The target is a DUF7673 family protein from Burkholderia pseudomallei.

Target sequence: MHVPLADTTTIHHLLEIAHHLELPEGRAIADLFLAWWHSGTFGPFNLQRLNAFDAGLRHAVIDFLTAVEDGVTPAELGVLPDLEAIAGQRAAARTALH

Starting nanobody, numbered sequentially along the chain: QVQLVESGGGSVQAGGSLRLSCAASGSTISDYLMAWFRQAPGKGREGVAVIIFSPTIFDAVKGRFTISQDNAKNTLYLQMNSLKPEDTAMYYCAAEKFDDLGGFDLDLRDLKYWGQGTQVTVSS

Here is the predicted structure of the unmutated complex.
Amino acid sequence: MHVPLADTTTIHHLLEIAHHLELPEGRAIADLFLAWWHSGTFGPFNLQRLNAFDAGLRHAVIDFLTAVEDGVTPAELGVLPDLEAIAGQRAAARTALH
Amino acid sequence: QVQLVESGGGSVQAGGSLRLSCAASGSTISDYLMAWFRQAPGKGREGVAVIIFSPTIFDAVKGRFTISQDNAKNTLYLQMNSLKPEDTAMYYCAAEKFDDLGGFDLDLRDLKYWGQGTQVTVSS
């Protein structure tokens, strides 16, 4: 099944998962989004991390990549505030653990 | 490369406000991740706020503190309102260039550049 261009349902589902930084899949989805947005700052995403996902979550990631294949930006999807929050939350959680 | 100097600390009664400044020299702060930390005697350094393209305030001070920067003055600010005795600490400005970050596993306590600190004391 192909997720239509500009369909934000899959992206918002994955964004909700990304806020659960206590879970490995939450951290992985957060890092995937940050690499999509600003890989020069946040680094590349290691595709081997997908091997730990169940099939449903892997399929959702594939649908997300299909939905943004035409070069759609986070700004065009209206998700910049979510990604900025994820970046700050990722940094705050990492800093608090130490 | 960047040098950071904090100022604006002092003594204030609970409920008061202070504004801290972090003057940067040697580099343009718009290229840097900028953060405020604090350390009370006998405790580890604690994150207060960070700007990673937009502000993030840590839980202990959310709703009371705000972080901002003025790129024209090359200065980072921390506005501290509704101060409490538990906010008493040495406050530090910290920074690292965005281009030198290697991924998002960065512990912000490991930032490369630090100021000398400015003391904030809140009496009850």

All structures and effects on binding described here are computational predictions, not measurements.

Design 1 makes three substitutions in the starting nanobody: Thr56→Ser and Phe58→Tyr in CDR2, and Arg109→Ser in CDR3. In the parent, Thr56 rests on target Gly88, Phe58 on target Ala92 and Thr95, and Arg109 on target Thr95 and His98. The predicted interaction loses much of its strength against the parent. The variant has no reliable pose. Trimming two side chains and adding a hydroxyl to a third may spoil the fit along this helix, but their effects cannot be separated.

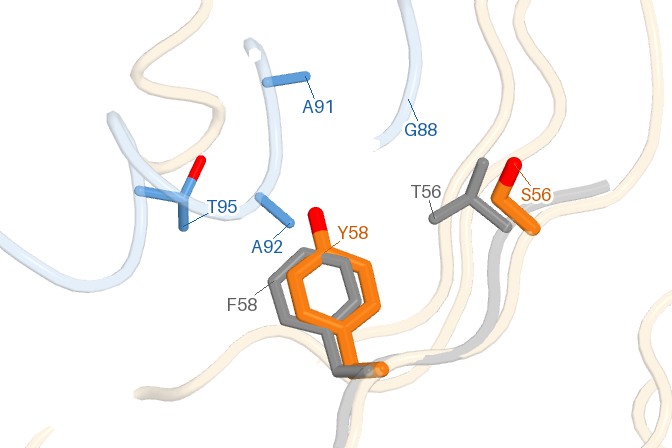
Phe58→Tyr and Thr56→Ser, laid onto the parent's pose by target Gly88, Ala91, Ala92 and Thr95, with old side chains gray, new ones orange and target residues blue. Only one of the repeated predictions is pictured each time, with dashes for its possible hydrogen bonds; the text counts only contacts that most of the models share.

Design 2 makes Phe98→Arg in CDR3, where the phenylalanine only grazes target Thr41. Against the parent, it likely wins on binding, and it becomes the new parent. Arginine also just brushes Thr41. Binder Phe104 gains target Pro44 but leaves Arg90, binder Ile52 leaves target Phe42, and binder Asp105 loses a backbone hydrogen bond to target Arg94. These contacts do not explain the gain, though a polar side chain may suit a position with so little to pack against.

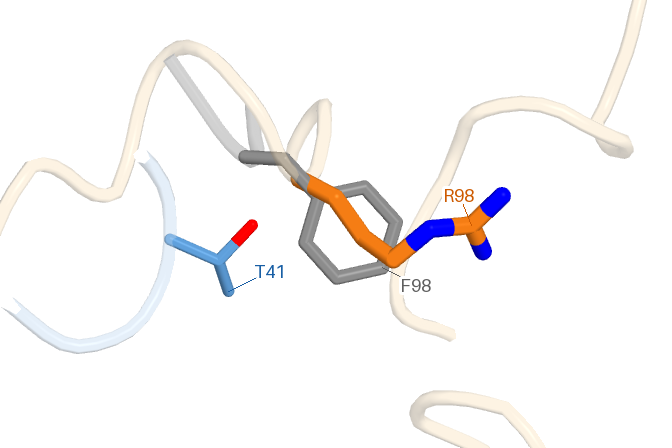
Phe98→Arg beside target Thr41.

Design 3 reverses a charge with Arg109→Glu. The parent's arginine lies against target Thr95, hydrogen-bonds to the backbone of target Leu97 and sits close to the positive target Arg94. The substitution is expected to weaken binding and is dropped. Glutamate touches target His98 instead, and binder Ile52 returns to target Phe42, but binder Asp107 loses its salt bridge to Arg94. In this parent, the lost contacts may outweigh any relief of charge repulsion.

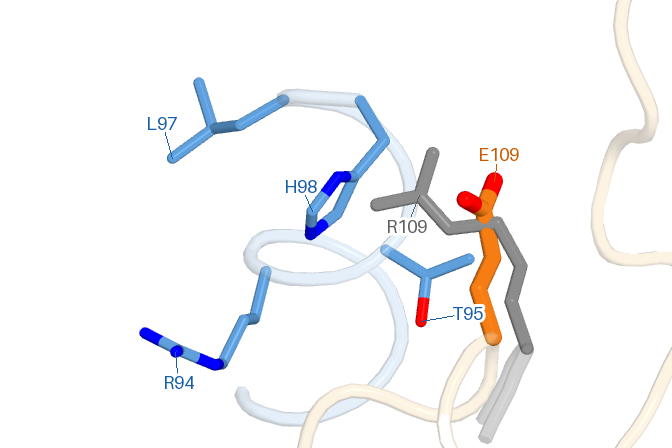
Arg109→Glu with target Arg94, Thr95, Leu97 and His98.

Design 4 changes three consecutive CDR3 residues: Asp105→Gln, Leu106→Tyr and Asp107→Trp. Both aspartates form salt bridges with target Arg94, and the leucine between them contacts target Ala91. This variant should bind the target far less tightly than the parent. It cannot be placed with confidence. Removing both negative charges while adding two large rings plausibly upsets charge pairing and fit together.

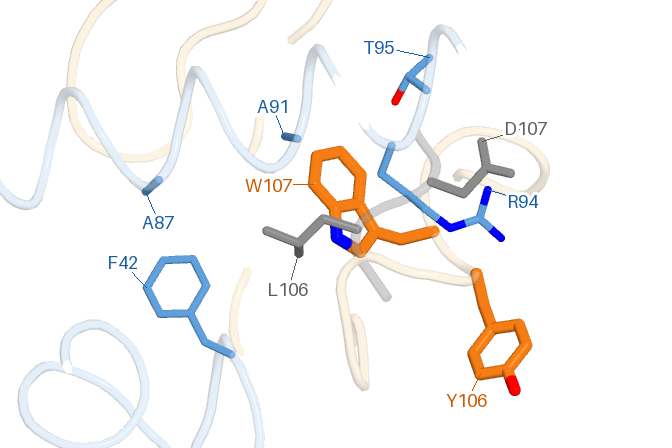
Asp107→Trp and Leu106→Tyr, laid onto the parent's pose near target Phe42, Ala91 and Arg94.

Design 5 makes Asp107→Leu alone, replacing one of the two aspartates paired with target Arg94. The modelled interaction loses a great deal of strength against the parent. Again no dependable pose emerges. Leucine branches like aspartate but can neither pair with a charge nor hydrogen-bond through its side chain, so it is probably a poor neighbor for the arginine.

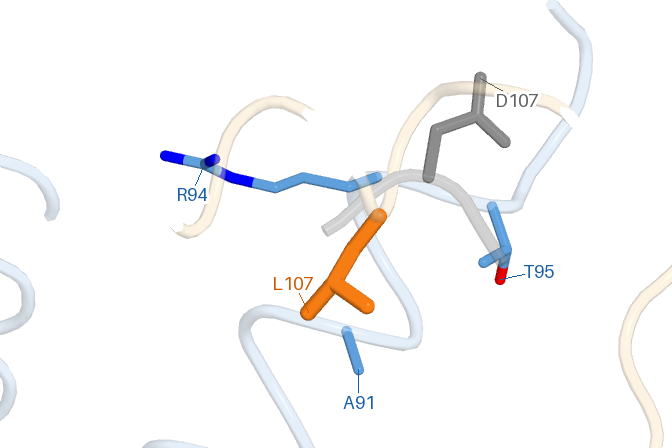
Asp107→Leu near target Ala91, Arg94 and Thr95.

Design 6 combines Ser54→Ala in CDR2 with Glu96→Asn and Leu106→Ile in CDR3. Ser54 lies against target Glu84, Glu96 has no consistent target contact, and Leu106 touches target Ala91. Against the parent, the combination likely wins on binding, and all three substitutions are carried forward. Ala54 stays on Glu84, Asn96 still makes no lasting contact, and Ile106 reaches target Phe42 as well as Ala91. Binder framework residues Arg45 and Gly47 form backbone hydrogen bonds with target Leu97 and Thr95, respectively. Meanwhile binder Phe37 leaves Thr95, binder Phe104 loses its backbone bond to Phe42, and the salt bridge from binder Asp107 to target Arg94 opens. The added hydrophobic packing and framework contacts may account for the gain, but no single substitution can be credited.

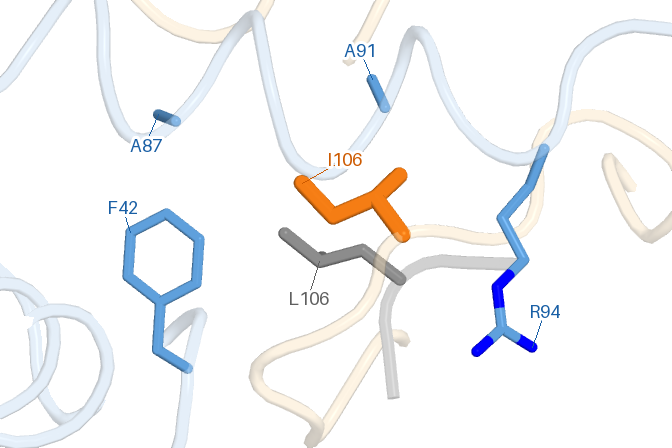
Leu106→Ile among target Phe42, Ala87, Ala91 and Arg94.

Design 7 makes Phe53→Ser in CDR2, with Arg98→Tyr and Gly102→Tyr in CDR3. Phe53 nestles against target Trp37, His38, Thr41 and Phe42. Arg98 touches Thr41, and Gly102 shares a backbone hydrogen bond with it. The set is expected to weaken binding severely and is discarded. No trustworthy pose remains. Serine cannot cover an aromatic patch as phenylalanine does, although the two tyrosines could also crowd the loop.

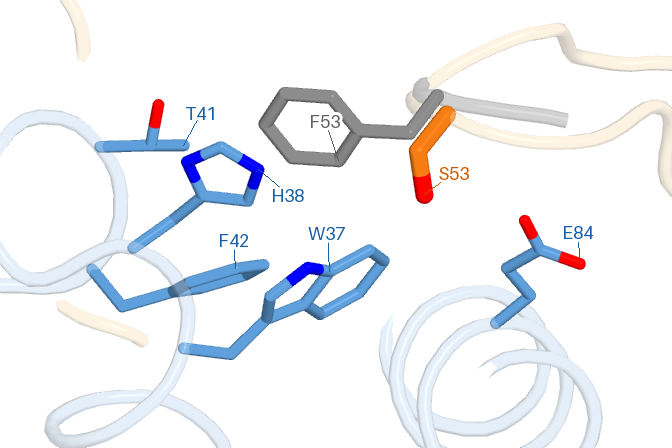
Phe53→Ser, laid onto the parent's pose beside target Trp37, His38, Thr41 and Phe42.

Design 8 makes Arg109→Thr. In the current parent, this arginine contacts target Ala96 and Leu97 and is still near target Arg94. The variant should bind the target about as well as the parent, which is retained. Threonine only skims target Ala93 and Arg94, and the framework contacts of binder Arg45 and Gly47 disappear. Removing the like charge may roughly offset those losses.

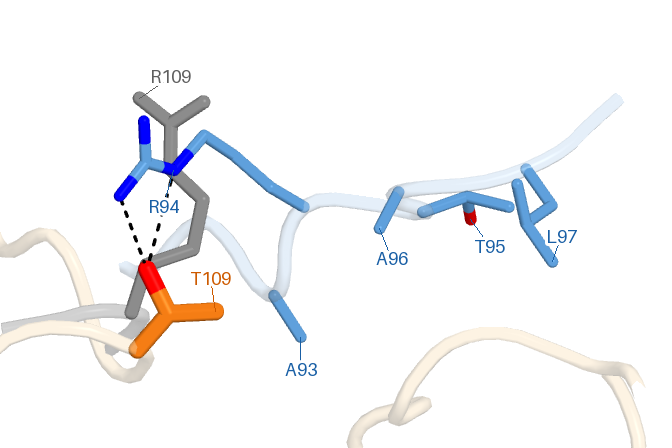
Arg109→Thr alongside target Ala93 through Leu97.

Design 9 makes Leu101→Lys, Gly102→Leu and Gly103→Ala in CDR3. Leu101 brushes target Thr41, Gly102 bonds to its backbone, and Gly103 lightly touches both Thr41 and target Phe42. The predicted interaction loses strength against the parent. Lys101 and Ala103 make only glancing contacts, and Leu102 has no stable one. Binder Arg45 and Gly47 let go of the target, though Phe37, Ile52 and Leu108 pick up contacts. The glycines may allow a backbone shape that brings the loop close to Thr41, but neither is tested alone.

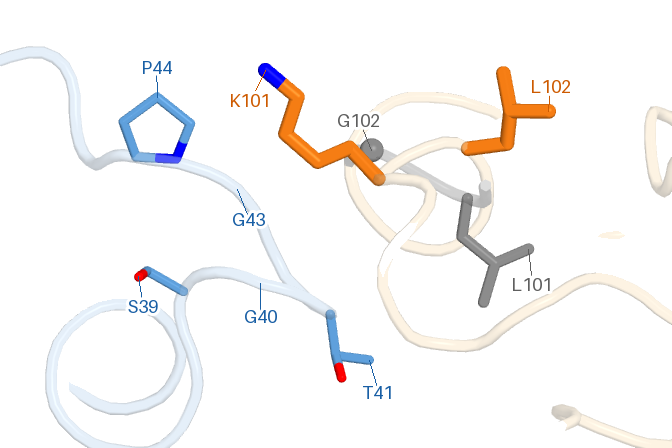
Gly102→Leu and Leu101→Lys near target Gly40, Thr41, Gly43 and Pro44.

Design 10 makes Phe104→Asn in CDR3, replacing a ring that packs against target Asp31, Leu34, Ala35, Phe42 and Pro44. Against the parent, it likely loses on binding. Asparagine only grazes Asp31, Phe42, Pro44 and target Arg90, and the binder's framework contacts shift from Arg45 and Gly47 to Phe37. A small polar amide probably cannot fill this largely hydrophobic site.

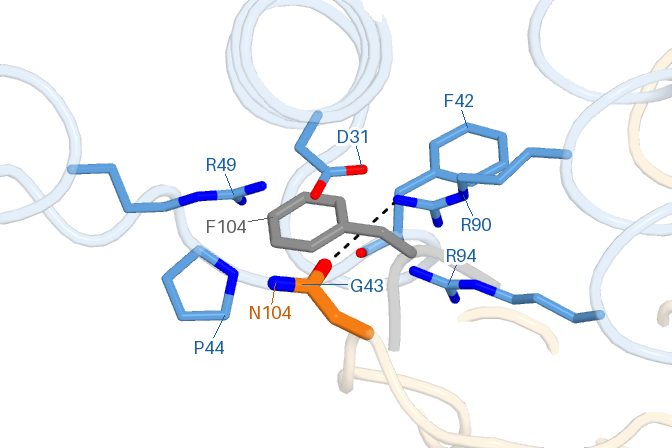
Phe104→Asn with target Asp31, Phe42, Pro44 and Arg90.

Design 11 makes Leu108→Glu in CDR3. The leucine sits on target Ala91 and Thr95 and forms a backbone hydrogen bond with target Arg94. The substitution is expected to weaken binding sharply. The variant finds no convincing pose. Although Arg94 is nearby, the side chain here faces an uncharged part of the helix, where burying a carboxylate would likely be costly.

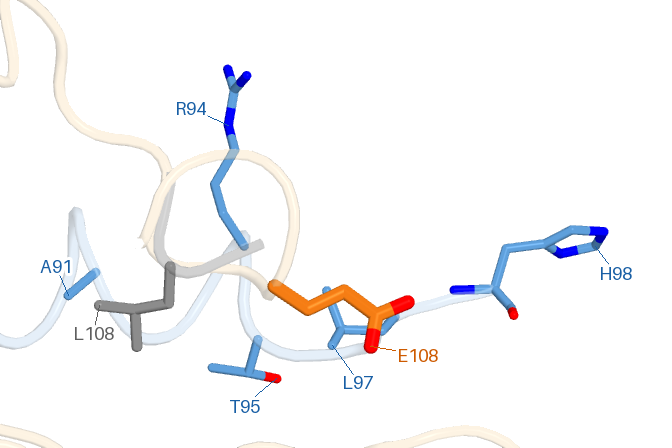
Leu108→Glu, laid onto the parent's pose near target Ala91, Arg94 and Thr95.

Design 12 makes Phe104→Trp, enlarging the ring that lies among target Asp31, Leu34, Ala35, Phe42 and Pro44. The variant should bind the target less tightly than the parent. Tryptophan holds no consistent target contact. Binder Arg45 and Gly47 disengage, while binder Phe37, Leu108 and Arg109 gain contacts with target Thr95. Taken with the asparagine result, this suggests that the site needs the right size as well as hydrophobicity.

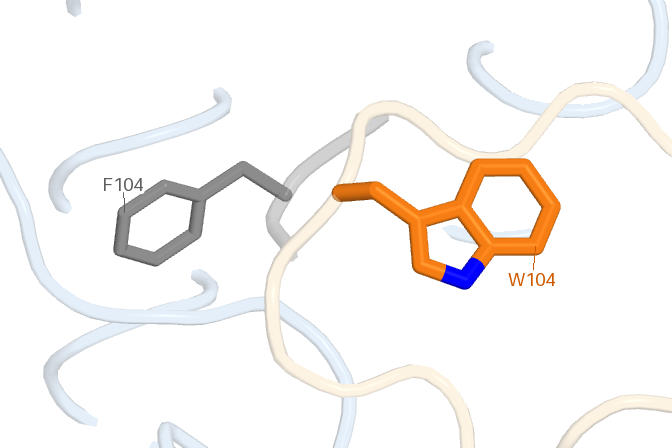
Phe104→Trp, with the parent laid onto the variant's pose and no target residue close enough to draw.

Design 13 makes Ile106→Lys, at the position that packs between target Phe42 and Ala91. The computed interaction loses much of its strength against the parent. Lysine leaves both residues and merely brushes target Arg94. Binder Arg45 and Gly47 lose their contacts, and new ones from Ile52, Gly103 and Phe104 evidently do not compensate. A positive charge probably suits neither the hydrophobic site nor the neighboring arginine.

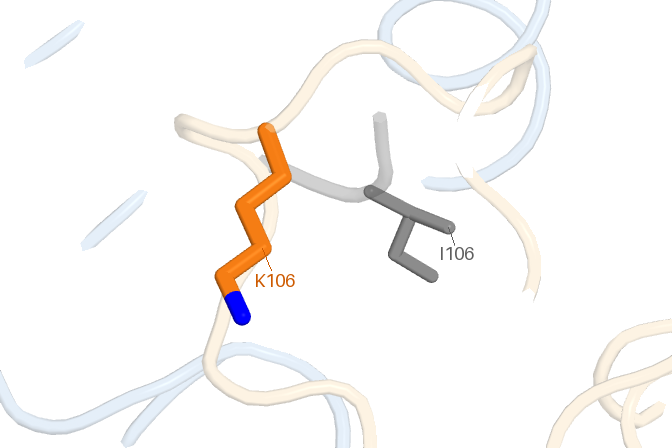
Ile106→Lys, with the parent laid onto the variant's pose and no target residue within drawing range.

Design 14 combines Phe53→Ser, Thr56→Leu and Leu108→Ile. Phe53 covers target Trp37, His38, Thr41 and Phe42, Thr56 rests on target Gly88, and Leu108 lies on target Ala91 and Thr95. Against the parent, the combination likely loses on binding by a wide margin. Its pose is too uncertain to read. Loss of the Phe53 ring, shared with design 7, is a plausible cause, but both designs carry other substitutions.

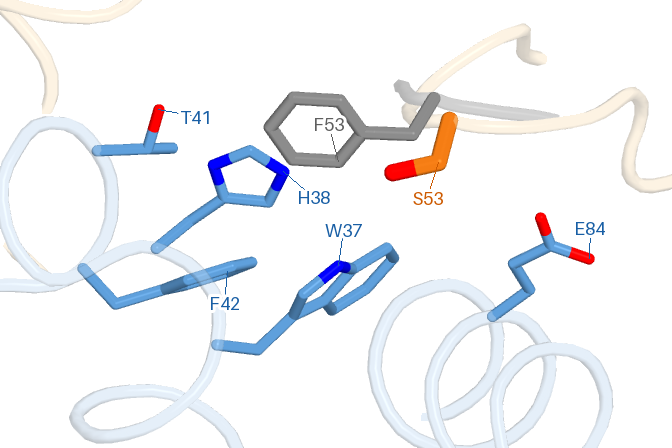
Phe53→Ser, overlaid on the parent's pose with target Trp37, His38, Phe42 and Glu84.

Design 15 makes Arg109→Glu, as design 3 did, now in the parent that carries Ala54, Asn96 and Ile106. Here the arginine touches target Ala96 and Leu97, close to target Arg94. The substitution is expected to improve binding, and the variant becomes the parent. Glutamate again contacts target His98. Binder Asp107 regains its salt bridge to Arg94 and hydrogen-bonds to His98, and binder Phe37 returns to target Thr95 as Arg45 and Gly47 withdraw. The same substitution cost that salt bridge in design 3, so its value seems to depend on how the surrounding loop sits, and not on charge alone.

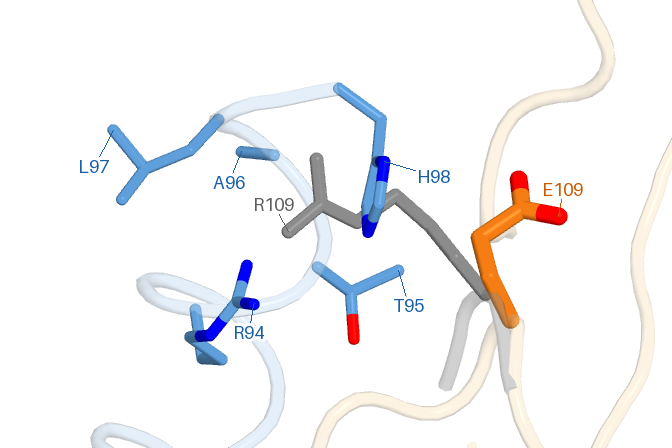
Arg109→Glu near target Arg94, Ala96, Leu97 and His98.

Design 16 makes Leu101→Val, shortening a side chain that only grazes target Thr41. The variant should bind the target far less tightly than the parent and is not kept. Valine makes the same light contact, but binder Phe37 leaves target Thr95, and binder Asp107 loses its packing on target Arg94 and its hydrogen bond to target His98. The local contact does not explain so large a drop. Branching next to the backbone may reshape CDR3.

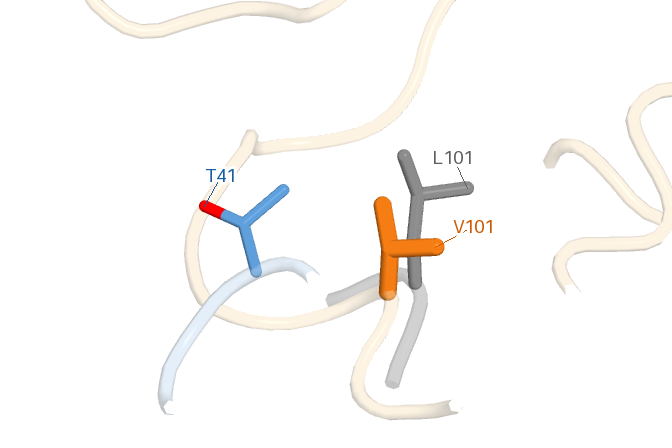
Leu101→Val beside target Thr41.

The best design overall is design 15, which carries Ser54→Ala, Glu96→Asn, Phe98→Arg, Leu106→Ile and Arg109→Glu. It is predicted to bind far better than the starting nanobody, with moderate confidence in the modelled interface.

Final sequence: QVQLVESGGGSVQAGGSLRLSCAASGSTISDYLMAWFRQAPGKGREGVAVIIFAPTIFDAVKGRFTISQDNAKNTLYLQMNSLKPEDTAMYYCAANKRDDLGGFDIDLEDLKYWGQGTQVTVSS

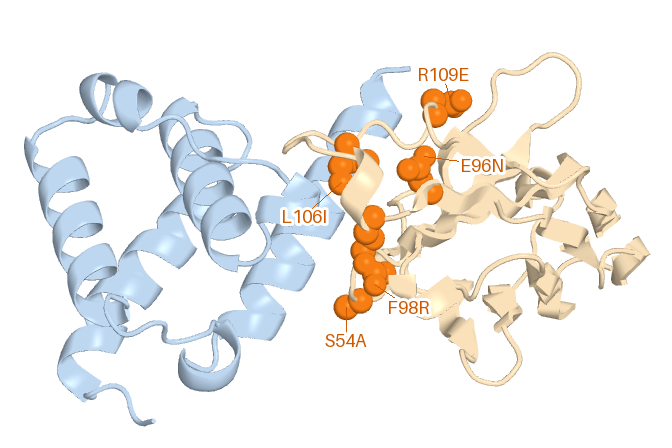
The final complex, with the target pale blue, the binder pale orange and the side chains that differ from the start as orange spheres.

For this target, the predictions favor well-fitted hydrophobic side chains around target Phe42 and along the helix bearing Ala91 and Thr95. Binder position 104 does best as phenylalanine, against target Leu34, Ala35 and Phe42, with both asparagine and tryptophan faring worse. Positions 106 and 108 suit aliphatic residues, isoleucine and leucine here, and a lysine at 106 or glutamate at 108 is best avoided. Binder Phe53, on target Trp37, His38 and Phe42, also looks worth keeping, though it is only ever changed in combination.

The predictions also favor acidic residues facing the target's arginines. In the final model, binder Asp105 pairs with target Arg90 and binder Asp107 with target Arg94, and leucine is a poor replacement at 107. Glutamate at binder position 109 helps only in the later parent, so it needs checking in each background. Near target Thr41, the favored arrangement is arginine at binder position 98, leucine at 101 and glycines at 102 and 103, whose backbones bond to target Thr41 and Phe42. A light contact in this loop does not mean a residue is free to change.